# Reading the interface between a minibinder and a DUF493 protein

The starting design is an 87-residue helical minibinder that lies against the strands of a DUF493 domain-containing protein from Gammaproteobacteria.

Target: MHLNEELWEFPCEFPLKVMGPSEAPLQTIFGAIINKYLPEFDPSTLGIKKSRTGKHQSVTATLWVTDKKQVLGLYEDLAAHQENSSDISLVL

Starting binder: SEEEEEEEEEEIMNLKKDMKSYIKLMAKNNPELTEKIIKKIENLVDKAIDILRAFYNDDDDLSEIFVKKLRQFVIREAEKELAKASQ

This is the structural model for those sequences.
């Protein structure tokens, strides 16, 4: 109910973006979390961009999700990591 | 462009208005709880915007997807704070 399930018609493409300091191992962190829910996902396909000054990085995935439990799990695990480290500044 | 900046500022302002209304409703009009959560979420929104603008002149900013994702972000963070308050 709280994720506004009206906007989700599964299966669907789900864009997800994780941002943090450039020195953080975000590709590894994000890839591992994705693989927990989508074991066939290849983390080397993650799109990585640096901010204008190089201080921030943005790691983007476009995931094929089949139910809301995958989406909820991805957000919950990313939030847990964000609470326990300085690796993640923003999850969109 | 100047037009895109004005649209973006208006959408951010509308997001903040919608956020405050949502938080008031979910906090059951408890003014102390509402004020605490609004202040925290506004700070998170401002930080999020600063981070997104650090990629200015990059493909990642200035899209309708950005505003939609930011609205979803606000809802998720507000729900976390409401859950903590009910703990």
């Amino acid at each position: 109910m709280h994720l506004n399930e009206e906007l989700w018609e599964f299966p669907c493409e789900f864009p997800l973006k994780v941002m943090g300091p450039s020195e953080a191992p975000l590709q590894t962190i994000f890839g591992a979390i994705i693989n927990k829910y989508l074991p066939e996902f290849d983390p080397s396909t993650l799109g990585i961009k640096k901010s204008r000054t190089g201080k921030h990085q943005s790691v983007t995935a476009t995931l094929w999700v089949t139910d809301k439990k995958q989406v909820l799990g991805l957000y919950e695990d990313l939030a847990a990591h964000q609470e326990n480290s300085s690796d993640i500044s923003l999850v969109l | 462009s100047e037009e895109e900046e004005e649209e973006e500022e208006e959408e951010i302002m509308n997001l903040k208005k919608d956020m405050k209304s949502y938080i008031k409703l979910m906090a059951k009009n408890n003014p102390e709880l509402t004020e605490k959560i609004i202040k925290k979420i506004e700070n998170l929104v401002d930080k999020a915007i600063d981070i997104l603008r650090a990629f200015y002149n990059d493909d990642d900013d200035l899209s309708e997807i950005f505003v939609k994702k930011l609205r979803q972000f606000v809802i998720r963070e507000a729900e976390k704070e409401l859950a903590k308050a009910s703990q």

From the binder's second helix, A48, I51 and L52 cover a greasy patch formed by the target's M19, L90 and L92. Binder F55 nestles between target M19 and the stretch from K50 to S58, while A54 makes a backbone hydrogen bond with target R52. From the third helix, K69 reaches target P15 and L92, F73 rests on L90 and L92, and R76 hydrogen-bonds to Y75.

All structures and changes in binding here are computed, not measured. Each variant is compared with the template, the best design so far.

## L52M/F55S/D58Y

Binder L52 touches target M19 and L92, F55 fills its niche, and D58 grazes target K49 and K50. Weaker or stronger with L52M/F55S/D58Y?

Far weaker, by prediction, with no reliable placement on the target. Trading a broad aromatic ring for a small serine is the likeliest cause, though the other mutations may contribute.

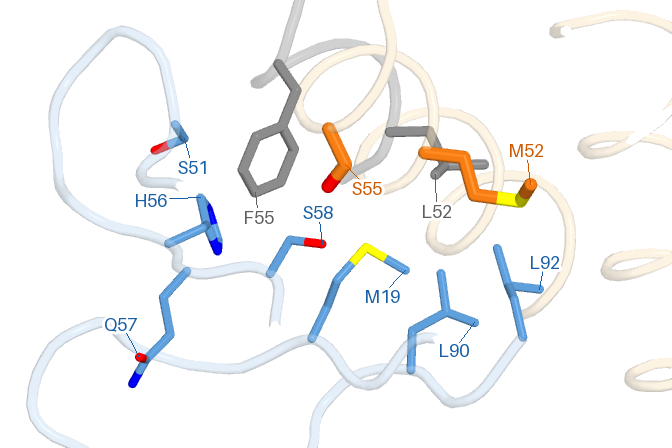
F55S and L52M laid onto the template's pose near target M19, H56 and L92, with old side chains gray, new ones orange and target residues blue. Only one of the repeated predictions is pictured each time, with dashes for its possible hydrogen bonds; only those that persist from model to model count as bonds in the text.

## Y56M/I75V

Binder Y56 brushes target R52, and I75 brushes target H2. Could Y56M/I75V weaken the interaction?

Unlikely; it should strengthen it, and this variant becomes the template. M56 makes a backbone hydrogen bond to target R52, while V75 has no lasting contact. A flexible methionine may let the loop settle closer, but the two mutations cannot be separated.

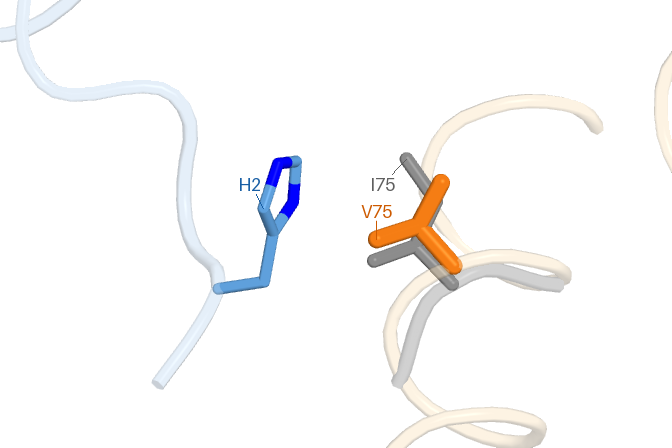
I75V beside target H2.

## M26L/I51L/F73H

Binder M26 is clear of the target, I51 touches target M19, S89 and L90, and F73 lies on L90 and L92. Suppose a colleague expects M26L/I51L/F73H to bind more poorly. Would you agree?

The prediction is stronger binding, so all three mutations carry forward. L51 keeps target M19 and L90 and exchanges S89 for H56, H73 retains the old ring's partners, and L26 stays clear. Binder E8 also gains a salt bridge to target R52. Leucine's branching may fit the patch better, although the credit belongs to the set.

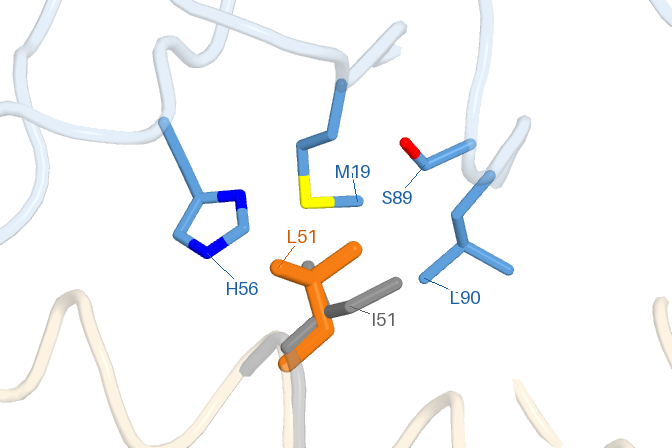
I51L among target M19, H56, S89 and L90.

## N29Q/D58P

Neither N29 nor D58 of the binder holds a steady contact with the target. Should we worry that N29Q/D58P might wreck binding?

No, it seems to leave predicted binding alone, and the template stays. The new residues make no contact either, and the loop apparently accepts proline's restricted backbone.

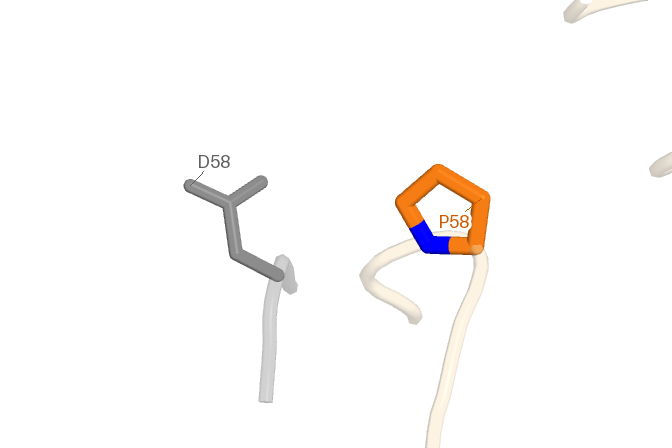
D58P, with the old binder laid onto the new pose and no target residue close enough to draw.

## E9A/I12V

Binder E9 and I12 sit in the first helix, off the interface. In the model, does E9A/I12V tighten or loosen the complex?

Neither; the modelled complex is about as tight, and the template stands. Both smaller side chains remain out of contact, which probably explains the indifference.

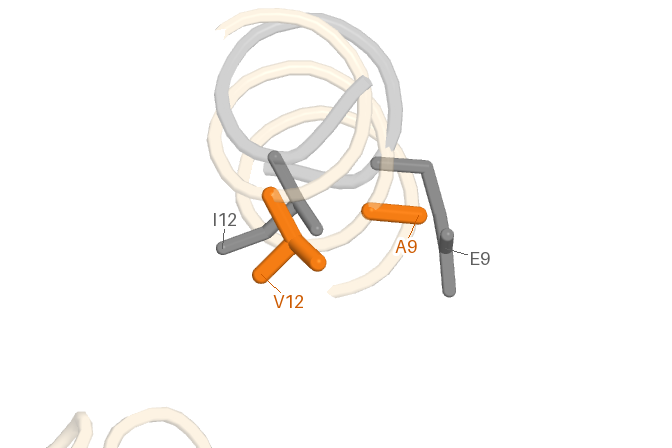
E9A and I12V, with no target residue near enough to show.

## F55P/R76K

Binder F55 occupies its niche beside target M19, and R76 leans on target Y75. Does F55P/R76K make this a weaker binder?

Yes, much weaker in the prediction, with no dependable pose. Proline removes the ring and a backbone hydrogen-bond donor from the helix, while lysine lacks arginine's flat guanidinium group. Either loss could matter.

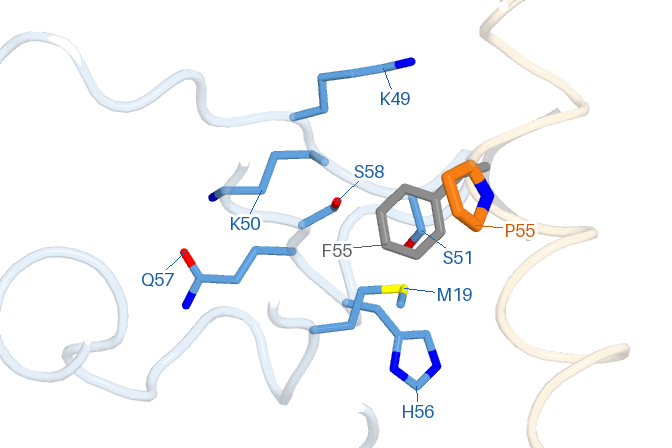
F55P laid onto the template's pose, near target M19, K50, S51 and H56.

## F55Q/N57Y

Binder F55 spans target M19, K50, S51 and H56 through S58, whereas N57 in the following loop is free. Stronger or weaker with F55Q/N57Y?

Predicted binding is much weaker. Q55 only skims the niche, and binder A54 loses its backbone bond to target R52. Y57 now lies against that arginine without rescuing the variant. A flexible, polar glutamine seems a poor substitute for the ring.

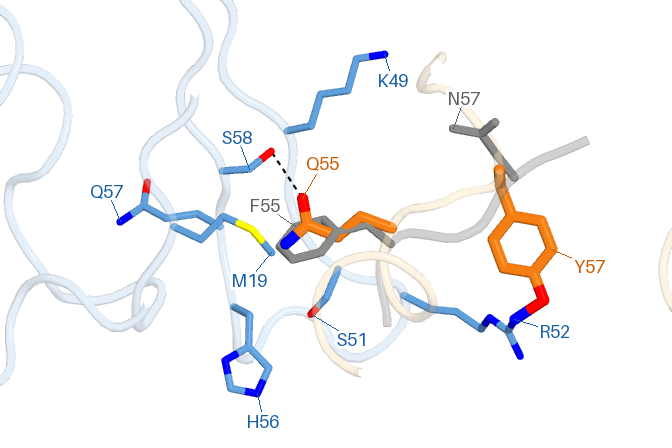
F55Q and N57Y near target M19, S51, R52 and H56.

## L62F/E79D

Binder L62 has no regular target partner. E79 hydrogen-bonds to target H2 and the backbone of L3, and also rests against L3. Could L62F/E79D weaken the interaction?

Unlikely; it should stay similar, and the template is kept. The shorter aspartate holds on to target L3 but gives up the bond to H2, which therefore looks dispensable. F62 stays out of contact.

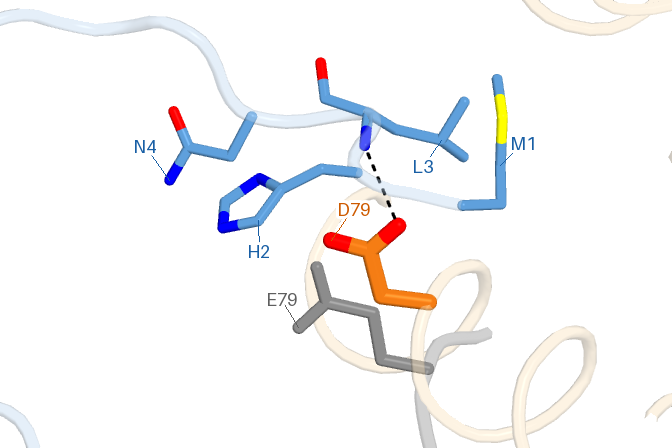
E79D beside target M1, H2, L3 and N4.

## R53Q/A54L

Binder R53 grazes target R52, to which A54 is bonded backbone to backbone. Is a colleague justified in thinking that R53Q/A54L binds more poorly?

No, computed binding is comparable, and the template remains. Q53 still grazes the arginine. L54 keeps the backbone bond, which needs no particular side chain, and adds packing on target H56. Binder F55 loses touch with target M19, perhaps offsetting that gain.

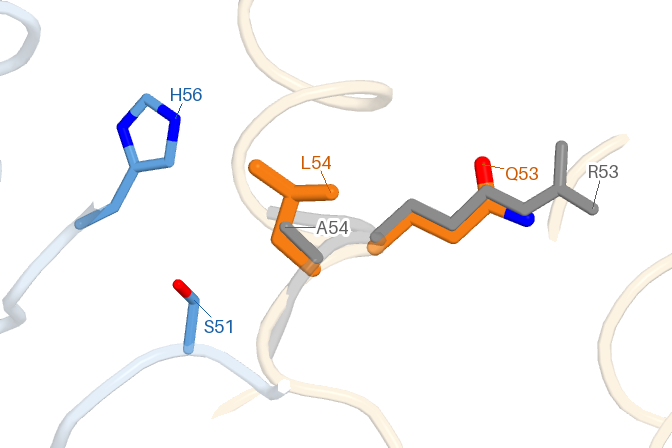
A54L and R53Q near target S51 and H56.

## L52V/D58P

Binder L52 now touches target M19, L90 and L92, while D58 is unengaged. Is there reason to fear for binding with L52V/D58P?

No, the pair is expected to enhance it, giving a new template. V52 touches only target M19, and P58 has no partner. D58P made little difference alongside N29Q, which hints at the valine without isolating it. The contacts do not explain the gain.

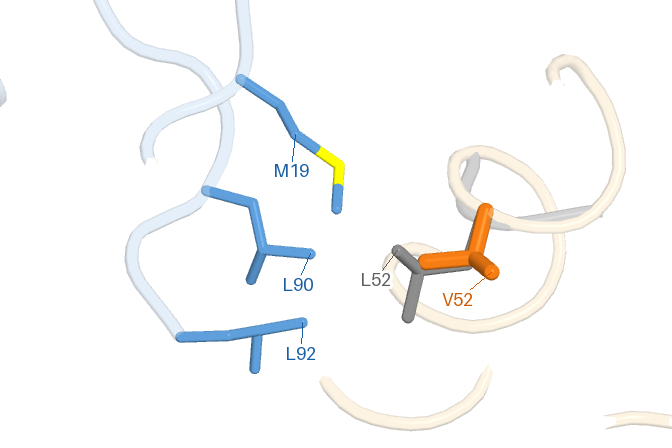
L52V near target M19, L90 and L92.

## D18E/R76D

Binder D18 just reaches target M1, and R76 both hydrogen-bonds to and lies against target Y75. Does D18E/R76D tighten or loosen the modelled complex?

It loosens it greatly, leaving no trustworthy pose. D18E is a mild change at the margin, so suspicion falls on R76D, which reverses the charge and is probably too short to reach the tyrosine.

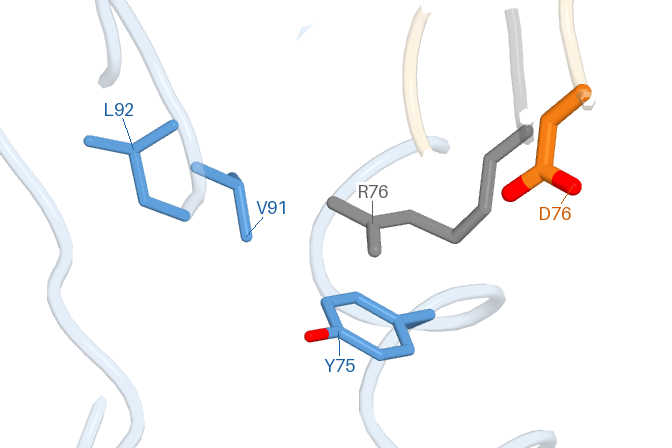
R76D near target Y75, V91 and L92.

## M56F/L70F

Binder M56 has its backbone hydrogen bond to target R52, and L70 brushes target L92. Does M56F/L70F make a weaker binder?

Yes, it is predicted to be weaker. F56 keeps the bond and F70 settles against target L92, so the contacts offer no clear explanation. The added bulk may be awkward at either position.

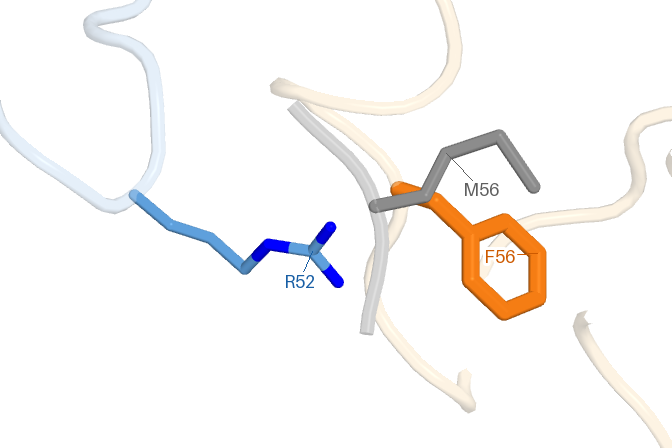
M56F beside target R52.

## D18E/R76H

Again binder D18 grazes target M1, and R76 holds target Y75. Weaker or stronger with D18E/R76H?

Far weaker, according to the model. Neither new residue keeps a steady contact, and binder H73 comes away from target L90 and L92. Arginine may help seat the whole third helix, although D18E accompanies both this mutation and R76D and cannot be cleared.

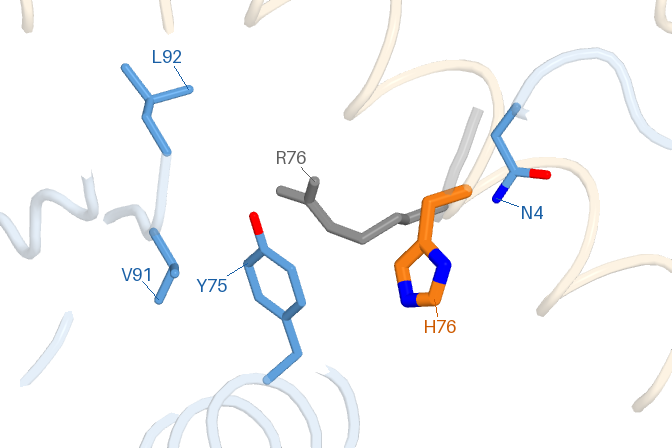
R76H near target N4, Y75, V91 and L92.

## A54L/Q72E

Binder A54 bonds to the backbone of target R52, and Q72 rests on target N4. Might A54L/Q72E weaken the interaction?

Probably not; predicted binding is similar, and the template holds. L54 again keeps the bond and reaches target H56. E72 brings a negative charge close to target E6, a possible repulsion that seems mild or compensated.

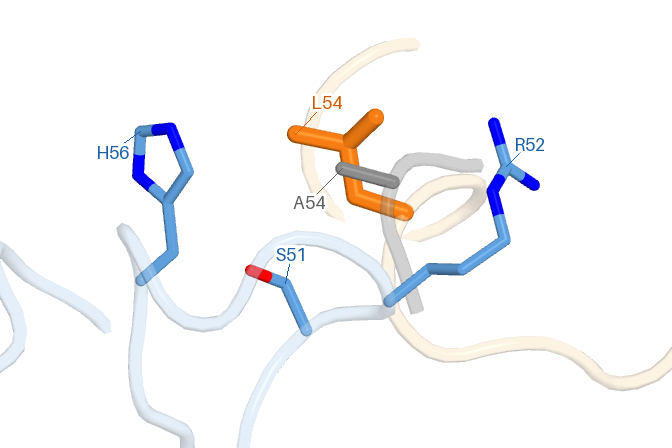
A54L near target S51, R52 and H56.

## S21A/A54L

Binder S21 is off the interface, and A54 has its usual backbone bond to target R52. A colleague suspects that S21A/A54L binds more poorly. What is your opinion?

The computed binding is comparable, so the template is unchanged. A21 makes no contact, and L54 behaves as before. With three different partner mutations, its extra packing on target H56 has brought no evident benefit.

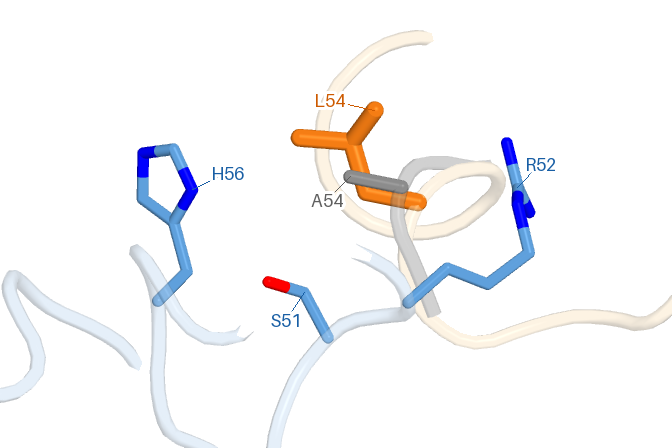
A54L alongside target S51, R52 and H56.

## M56W/H73I

Binder M56 bonds to target R52 through the backbone. H73 lies on target L90 and L92 and hydrogen-bonds to the backbone of V91. Should M56W/H73I worry us?

Yes, binding is predicted to worsen sharply, and no convincing pose emerges. Isoleucine has neither a flat ring nor a side chain able to hydrogen-bond, and tryptophan may crowd the loop. Either could be responsible.

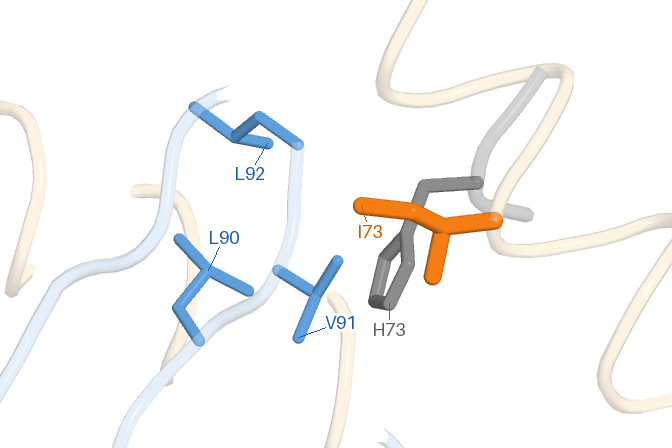
H73I near target L90, V91 and L92.

## L51S/Q72N

Binder L51 sits against target M19, H56 and L90, and Q72 against target N4. In the model, is the complex tighter or looser with L51S/Q72N?

The modelled complex is much looser, with no settled binding mode. Since position 72 accepted glutamate, the likelier culprit is serine, too small and polar to cover the hydrophobic patch.

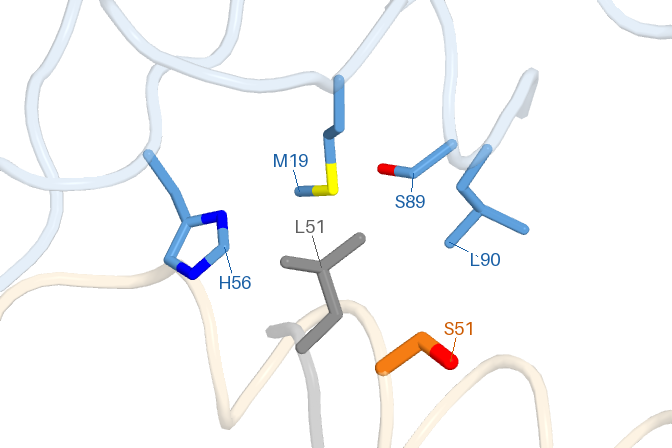
L51S among target M19, H56, S89 and L90.

## F55Y/L70Y

Binder F55 presses on target K50, S51 and H56 through S58, while L70 skims target L92. Does F55Y/L70Y make this a weaker binder?

Yes, far weaker by prediction, and the model cannot place it reliably. The niche may have no room for a hydroxyl. However, position 70 also carried a ring in the weaker M56F/L70F variant, so it may share the blame.

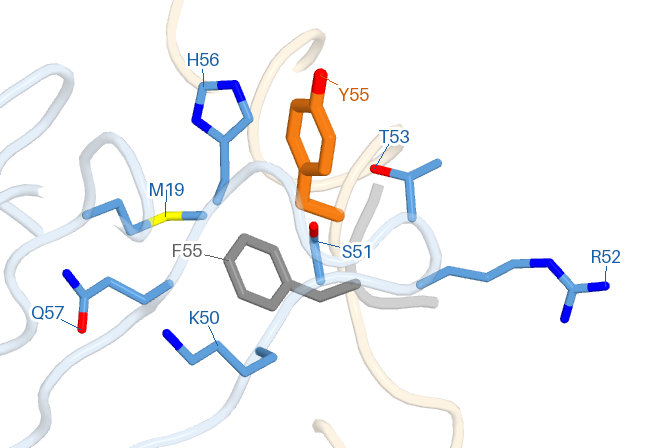
F55Y near target M19, K50, S51, R52 and H56.

## L62F/E64P

Binder L62 lies in the loop before the third helix and E64 near that helix's start, neither in steady contact with the target. Weaker or stronger with L62F/E64P?

Stronger, in the prediction, and both mutations are kept. Neither new residue engages the target, but binder E8, N30 and E32 gain contacts with target R52, L3 and M1, respectively. Proline often suits a helix's first turn and may steady the fold. L62F changed little alongside E79D, though that does not isolate E64P.

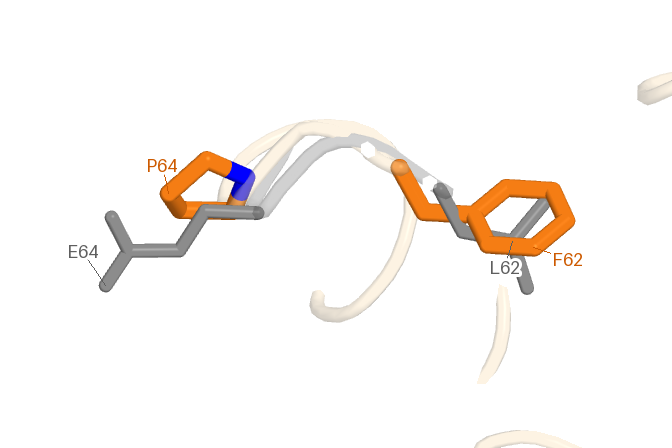
L62F and E64P, with no target residue within drawing range.

## What the target wants

The L62F/E64P variant is the best design overall, with a confidently modelled interface and far stronger predicted binding than the start. It carries M26L/I51L/L52V/Y56M/D58P/L62F/E64P/F73H/I75V.

Final binder: SEEEEEEEEEEIMNLKKDMKSYIKLLAKNNPELTEKIIKKIENLVDKAIDLVRAFMNPDDDFSPIFVKKLRQHVVREAEKELAKASQ

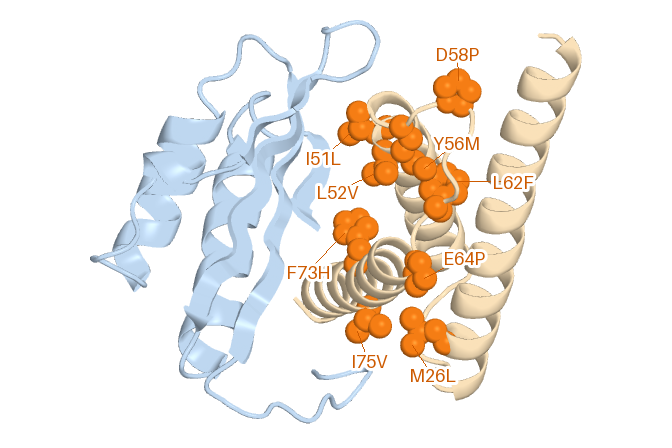
The final complex, with the target pale blue, the binder pale orange and side chains that differ from the start as orange spheres.

The predictions favor hydrophobic cover over the target's M19, L90 and L92, supplied by binder A48, L51 and V52 and by a flat ring at 73, where histidine serves. They favor phenylalanine at binder position 55, in the niche beside target M19 and H56, and arginine at 76 against target Y75. Every variant replacing either is predicted to bind far more weakly, though always with another mutation present.

Around this core, the favored design uses the backbone at binder positions 54 and 56 to hold target R52, and K69 to meet target P15 and L92. It accepts prolines at 58 and 64, and position 54 can take alanine or leucine. The predictions argue against a small polar residue at binder position 51, isoleucine at 73 and bulky aromatics at 56 or 70, with the same caution that these mutations came in pairs.